User: The target is a bacterial excinuclease ATPase subunit, possibly one domain of it.

Target sequence: MKKMISVAVMAAATLASSAASAGNDMLKLPIEGAMAANDAQARLGNSVKFFFAGQPTPAVASKIITDKTSQRTNGFGKSPEKACNYVFLSAMLQLQKRAQDLGADAVINIVSNFKNVEFASATEFECADGALMAGVALKGDFVKLAK

Starting minibinder: DNLELSLEFKIIEEEEDPDGEGEYIRVYFDKKTKKHIGEFKLNGKISRYVLSPEEAKIFFSALKNLEKEGKIKLIQ

Predicted complex (target, then binder):
Amino acid sequence: MKKMISVAVMAAATLASSAASAGNDMLKLPIEGAMAANDAQARLGNSVKFFFAGQPTPAVASKIITDKTSQRTNGFGKSPEKACNYVFLSAMLQLQKRAQDLGADAVINIVSNFKNVEFASATEFECADGALMAGVALKGDFVKLAK
Amino acid sequence: DNLELSLEFKIIEEEEDPDGEGEYIRVYFDKKTKKHIGEFKLNGKISRYVLSPEEAKIFFSALKNLEKEGKIKLIQ
């Protein structure tokens, strides 16, 4: 009786809402918490700087490219927070590697970007947490900073 | 050598991430220990978990649910 489904093109949207509220059911977790976990500060170091959209960002000399990463980790036997914080670090380490390869000083305007739907927050990231896997997708601008 | 592959699933990719190709979840049975082993290949990294009988039930149930959701697909 509940989940009565309308039709036409709306049927696909209705099915999505009855099975899972996909993008809207994603976890939003504190960036600060993820940076405090898994020795993230030490592992990321200071050679490349990271600024999420809405955070204060230093003056930019040039933009090299906008690029993205999507990482997954095993979530079996882990709390959602633990799995999500680990995979957040995996995504940040991938951004760091690309910044180093490009000669970028920073990655700025970082947003969560699952299925190319941006979630911009200065304090939170999105994590797709499932029964066996957790995932984080990030997108940012790779830049050289002004002297 | 003593590991028998029981199940293998490919992960249905909806994100564009070249590093995610070849991702899988496998279940082995270890004839020596008589326990199942879950193996993940995610983002180029392989991890394995020896599953107690109770954990194996949870793991198989989770695989069934992910398959129902279209997030993984059985190979074989």

Expert: All structures and binding effects here are computational predictions, not experimental measurements.

User: Does mutating the binder's glutamate 14 to tyrosine retain, exceed or fall short of the starting design's binding?

Expert: It is predicted to retain it. Glu14 forms a salt bridge from a loop to the target's Lys115, whereas tyrosine lies against the target's Arg72 and Phe114. The binder's Glu13 also loses its bridge to Arg72. Gains and losses may cancel, and the starting design remains the running best.

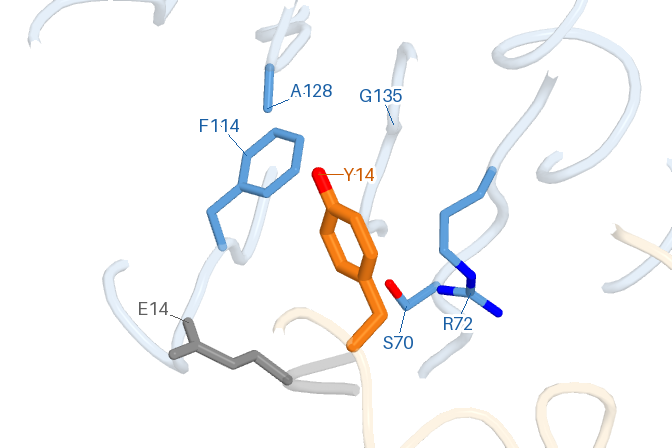
Glutamate 14 (gray) to tyrosine (orange), with target residues including Ser70, Arg72 and Phe114 in blue. Only one of the repeated predictions is pictured each time, with dashes for its possible hydrogen bonds; the description keeps to bonds found in a majority of the models.

User: Should I expect glutamate 55 to leucine to leave binding intact, or change it?

Expert: Expect it to stay intact. In the binder's helix, Glu55 rests against the target's Phe76, which leucine only grazes. Contacts appear elsewhere, including a salt bridge from binder Asp19 to target Arg98, but bring no net benefit. The mutation is not kept.

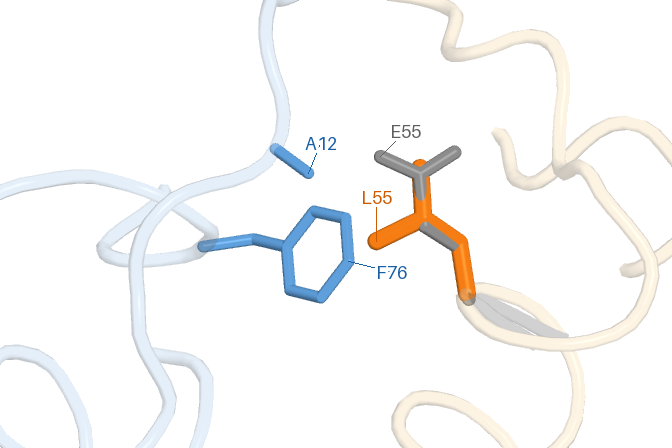
Glutamate 55 to leucine, with the target's Ala12 and Phe76.

User: How would isoleucine 58 to valine change the interaction with the target?

Expert: By the prediction, it likely wouldn't change it. Either side chain at this helix position only brushes the target's Phe76, so trimming a carbon probably costs little. Ile58 stays.

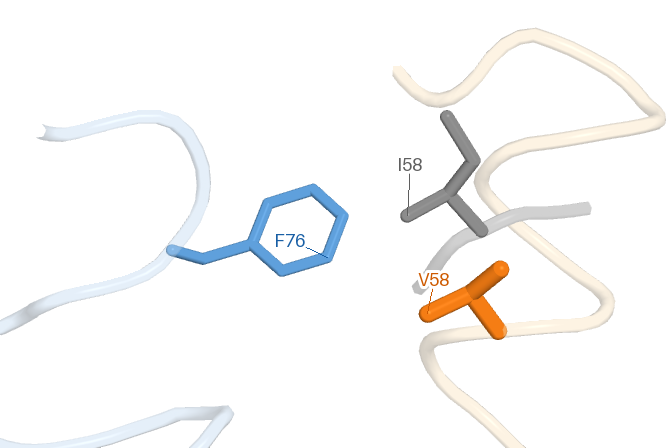
Isoleucine 58 to valine, with the target's Phe76.

User: Does phenylalanine 40 to aspartate retain, exceed or fall short of the running best's binding?

Expert: It is predicted to fall short. From the third strand, Phe40 contacts the target's Asn74, Phe76 and Leu132. The variant cannot be placed reliably, so its contacts are unknown, but a short, charged side chain probably suits this largely nonpolar patch poorly. Phe40 stays.

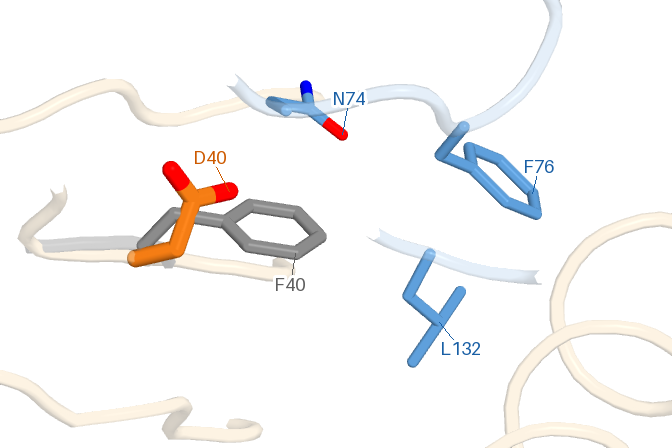
Phenylalanine 40 to aspartate, overlaid on the earlier pose with the target's Asn74, Phe76 and Leu132.

User: Would asparagine 43 to tyrosine leave binding intact, or change it?

Expert: Change it, for the worse, in the prediction. The binder's loop residue Asn43 hydrogen-bonds to the target's Gln71 and the backbone of Arg72. No dependable pose emerges with tyrosine, whose ring may be too bulky so close to the target's strand. The mutation is dropped.

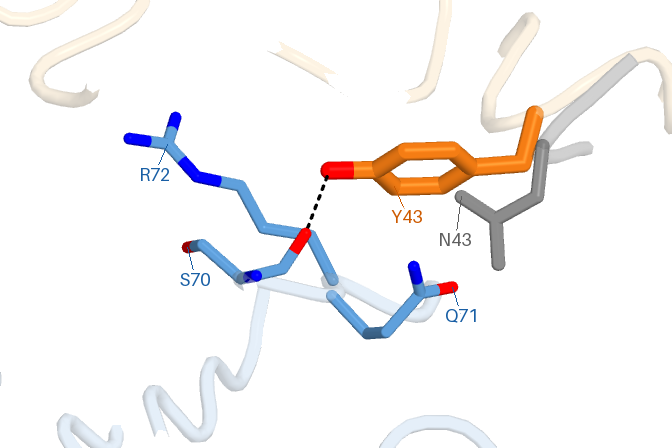
Asparagine 43 to tyrosine, with the target's Ser70, Gln71 and Arg72.

User: How would glutamate 15 to tyrosine change the interaction?

Expert: It is not expected to change it. Glu15, in a loop, touches the target's Ser70 and Phe114 and hydrogen-bonds to the backbone of Lys115. Tyrosine merely skims the target's Lys68 and Asn116, suggesting that the old contacts are dispensable. Glu15 stays.

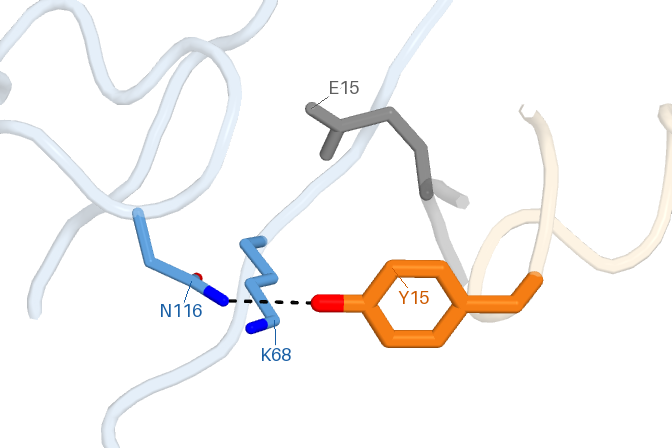
Glutamate 15 to tyrosine, with the target's Lys68 and Asn116.

User: Does phenylalanine 59 to serine match, exceed or fall short of the running best?

Expert: Its predicted binding falls far short. Phe59 reaches from the helix to the target's Phe76 and Leu132, and with serine the binder has no convincing placement. A small hydroxyl side chain probably cannot replace the ring's hydrophobic surface. Phe59 stays.

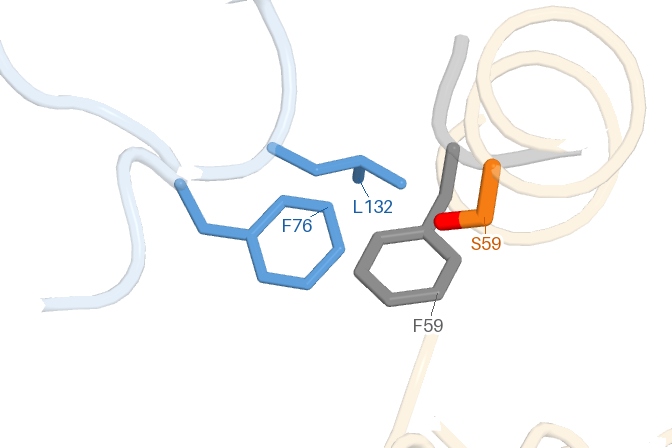
Phenylalanine 59 to serine, with the target's Phe76 and Leu132.

User: Should I expect lysine 45 to isoleucine to preserve binding, or change it?

Expert: Expect it to preserve binding. Lys45, on the fourth strand, scarcely reaches the target's Tyr86, and isoleucine makes no consistent contact. The position appears peripheral, and the running best is unchanged.

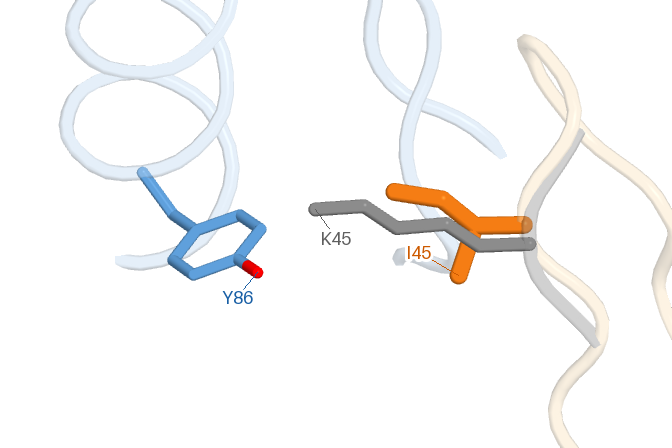
Lysine 45 to isoleucine, with the target's Tyr86.

User: How would glutamate 23 to leucine change the interaction?

Expert: It is predicted to weaken it. The binder's loop residue Glu23 forms a salt bridge with the target's Arg72. Leucine hardly touches that arginine and cannot complement its positive charge, which probably explains the loss. Glu23 stays.

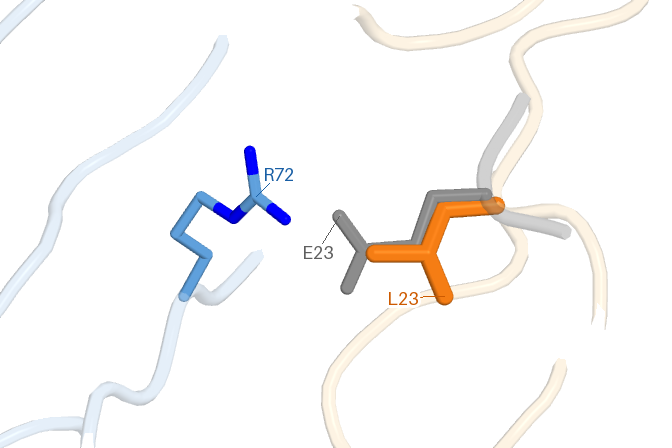
Glutamate 23 to leucine, with the target's Arg72.

User: Does leucine 63 to tyrosine retain, exceed or fall short of the running best's binding?

Expert: It is computed to fall short. Leu63, in the helix, sits against the target's Leu132. The tyrosine variant settles into no trustworthy pose, perhaps because a larger ring with a polar tip fits this hydrophobic contact poorly. Leu63 stays.

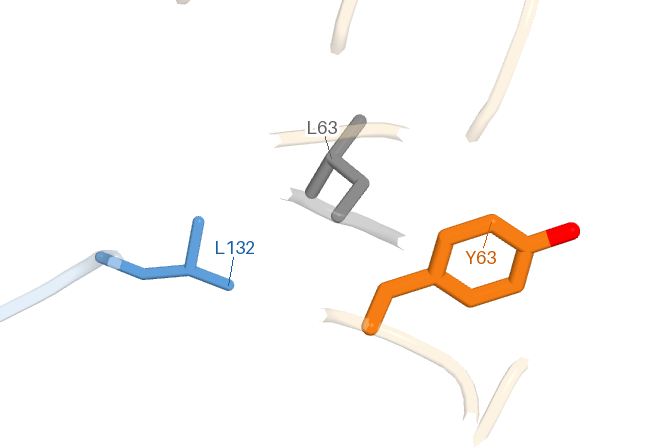
Leucine 63 to tyrosine, with the target's Leu132.

User: Would glycine 20 to histidine together with phenylalanine 40 to leucine leave binding intact, or change it?

Expert: The predicted change is for the better. Gly20 has no stable target contact, while histidine reaches from that loop to lie along the target's Ser70, Gln71 and Arg72, hydrogen-bonding to Ser70, its backbone and Arg72. Of Phe40's target partners, Leu40 keeps only Leu132. The pose shifts, and binder Tyr49 now meets target Phe76. Histidine's new contacts are a plausible cause, but this variant alone cannot separate the mutations. Both enter the new running best.

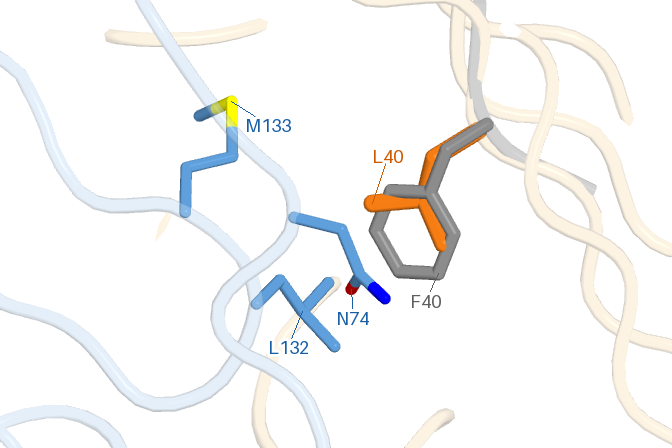
Phenylalanine 40 to leucine, with the target's Asn74, Leu132 and Met133.

User: How would leucine 40 to methionine plus isoleucine 58 to tryptophan change the interaction?

Expert: Its modelled strength stays about the same. Methionine meets the target's Leu132, as leucine does. Where Ile58 only grazes the target's Phe76, tryptophan covers Phe76, Ala131 and Leu132, and the pose shifts. The contacts don't explain why this extra coverage brings no gain. Neither mutation is kept.

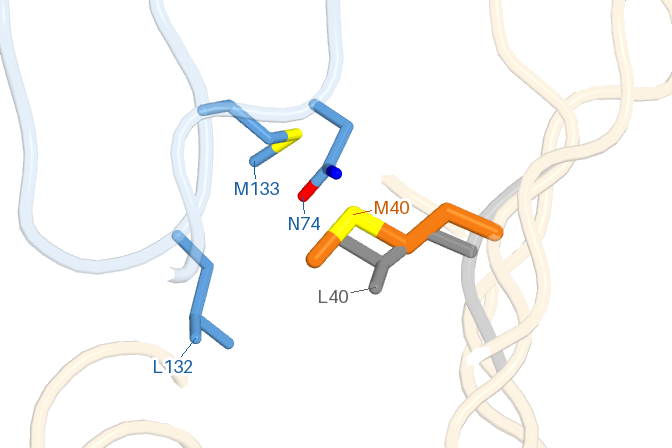
Leucine 40 to methionine, with the target's Asn74, Leu132 and Met133.

User: Does asparagine 43 to serine retain, exceed or fall short of the running best's binding?

Expert: It is predicted to exceed it. In the running best, Asn43 now only skims the target's Gln71, Arg72 and Ser90. With serine the pose shifts, and the position regains hydrogen bonds to Gln71 and the backbone of Arg72. Binder Asp19 also trades a bond to target Gln71 for one to the backbone of Ser70. A smaller polar side chain may let the loop nestle against the target's strand. Ser43 joins the running best.

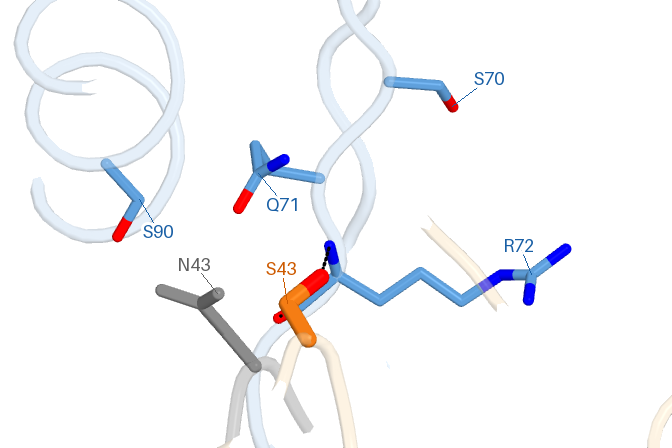
Asparagine 43 to serine, with the target's Ser70, Gln71, Arg72 and Ser90.

User: Should I expect histidine 20 to serine with asparagine 65 to serine to leave binding intact, or change it?

Expert: Expect a change for the worse. His20 lies along the target's strand and hydrogen-bonds to its Ser70 and Arg72, whereas Ser20 scarcely reaches Arg72. In the helix, position 65 goes from no regular contact to brushing the target's Ala19. Serine may be too short to replace histidine, though either mutation could contribute. Both are dropped.

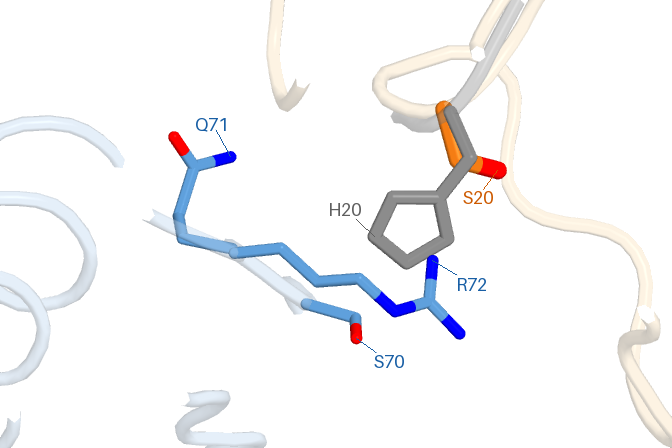
Histidine 20 to serine, with the target's Ser70, Gln71 and Arg72.

User: How would returning leucine 40 to phenylalanine change the interaction?

Expert: It is not expected to change its strength. The ring adds the target's Asn74 and Phe76 to the contact with Leu132, while the binder's Ser43 and Tyr49 each lose a hydrogen bond. Since phenylalanine and leucine fare alike here, the earlier paired gain probably comes mostly from His20. Leu40 stays.

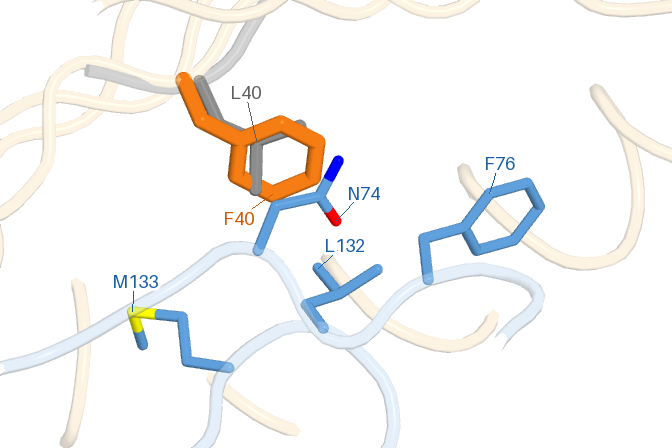
Leucine 40 to phenylalanine, with the target's Asn74, Phe76, Leu132 and Met133.

User: Does histidine 20 to leucine with glutamate 55 to aspartate match, exceed or fall short of the running best?

Expert: Its computed binding falls short. Leucine still rests on the target's Ser70 and Arg72, but its side chain cannot hydrogen-bond to them as histidine does. Aspartate keeps Glu55's contact with the target's Phe76. The missing bonds at position 20 seem the likelier cause, although the mutations are not separated. Neither is kept.

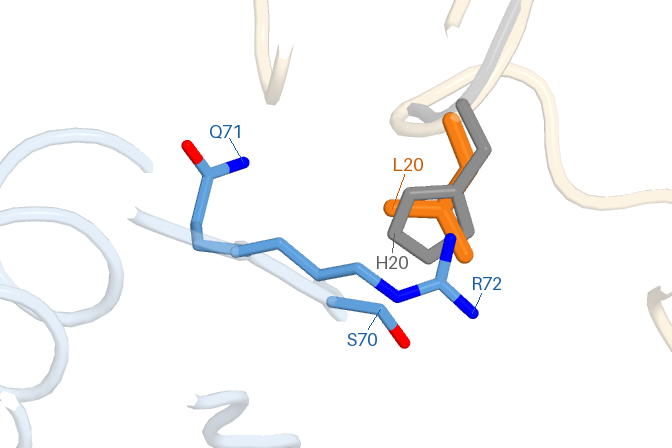
Histidine 20 to leucine, with the target's Ser70, Gln71 and Arg72.

User: Would tyrosine 49 to asparagine leave binding intact, or change it?

Expert: Change it, for the better, in the prediction. From the fourth strand, both side chains hydrogen-bond to the target's Asn74 and touch Phe76, but asparagine no longer presses against Asn74. The binder's Leu40 now contacts that residue, and its Ser47 hydrogen-bonds to it, though Ser43 loses its bond to target Gln71. Removing the ring may give the neighbours room to fit around Asn74. Asn49 joins the running best.

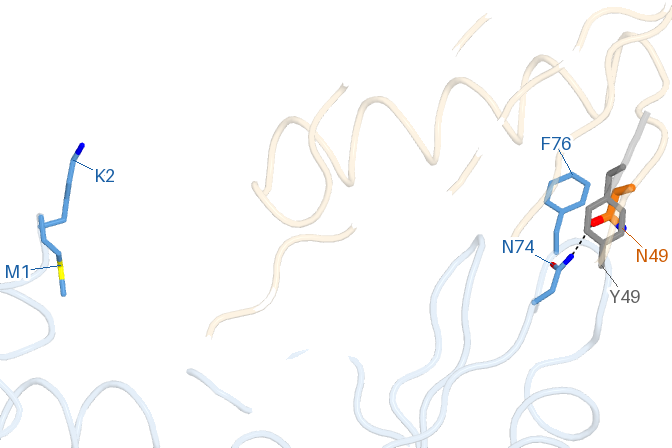
Tyrosine 49 to asparagine, with target residues including Asn74 and Phe76.

User: How would isoleucine 25 to methionine plus serine 43 to tyrosine change the interaction?

Expert: It is predicted to weaken it greatly. On the second strand, Ile25 only brushes the target's Leu132, while methionine lies against Leu132 and Met133. Tyrosine keeps Ser43's contact with target Gln71 but loses the bond to Arg72's backbone. The pose shifts, and binder Asp19 and His20 lose bonds to target Ser70. Tyrosine is the likelier culprit, given its earlier result alone, but methionine's share is unknown. Both are dropped.

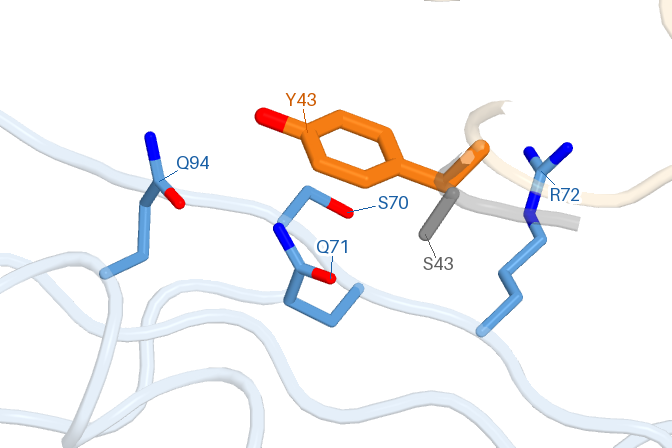
Serine 43 to tyrosine, with the target's Ser70, Gln71, Arg72 and Gln94.

User: Does glutamate 13 to valine with glutamate 23 to aspartate retain, exceed or fall short of the running best's binding?

Expert: It is predicted to fall short. Both loop glutamates form salt bridges with the target's Arg72. Uncharged valine only grazes it, and aspartate, perhaps too short despite its charge, makes no lasting target contact. Losing the bridges probably explains the result, though neither mutation is isolated. Both glutamates stay.

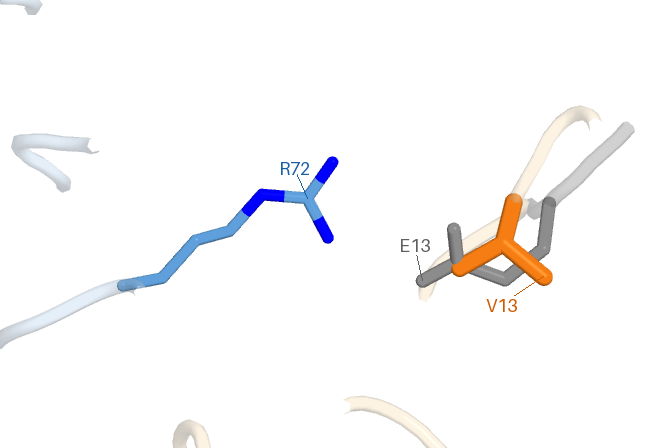
Glutamate 13 to valine, with the target's Arg72.

User: Which design is best overall?

Expert: The one carrying glycine 20 to histidine, phenylalanine 40 to leucine, asparagine 43 to serine and tyrosine 49 to asparagine. It is predicted to bind far better than the starting design, with a confidently modelled interface.

Its sequence: DNLELSLEFKIIEEEEDPDHEGEYIRVYFDKKTKKHIGELKLSGKISRNVLSPEEAKIFFSALKNLEKEGKIKLIQ

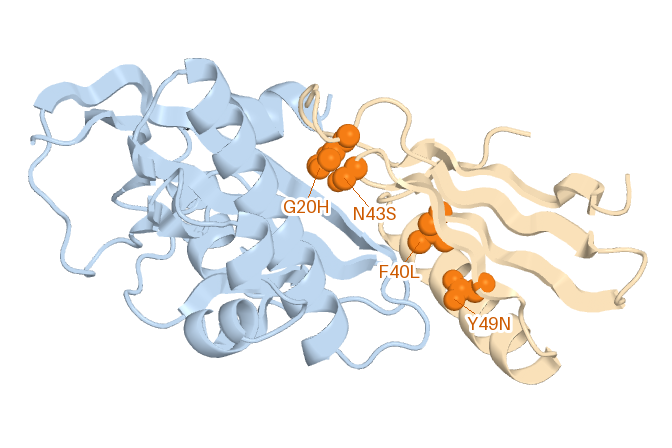
The final complex, with the target in pale blue, the binder in pale orange and the mutated side chains as orange spheres.

User: What does this target want from a binder?

Expert: The predictions favor hydrophobic cover for the target's Phe76 and Leu132, supplied by binder Phe59, Leu63 and a nonpolar residue at 40, where leucine and phenylalanine serve equally. Around the target's Ser70 and Arg72, they favor a hydrogen-bonding histidine at binder position 20 and glutamate at 23, with weaker evidence for glutamate at 13. They also favor compact polar side chains near the target's strand: Ser43 by the backbone of target Arg72, and Asn49 by target Asn74.

They disfavor aspartate at 40, serine at 59, tyrosine at 43 or 63, and removing the charge at 23. Binder positions 14, 15, 45, 55 and 58 tolerate the single mutations tried, without predicted gain.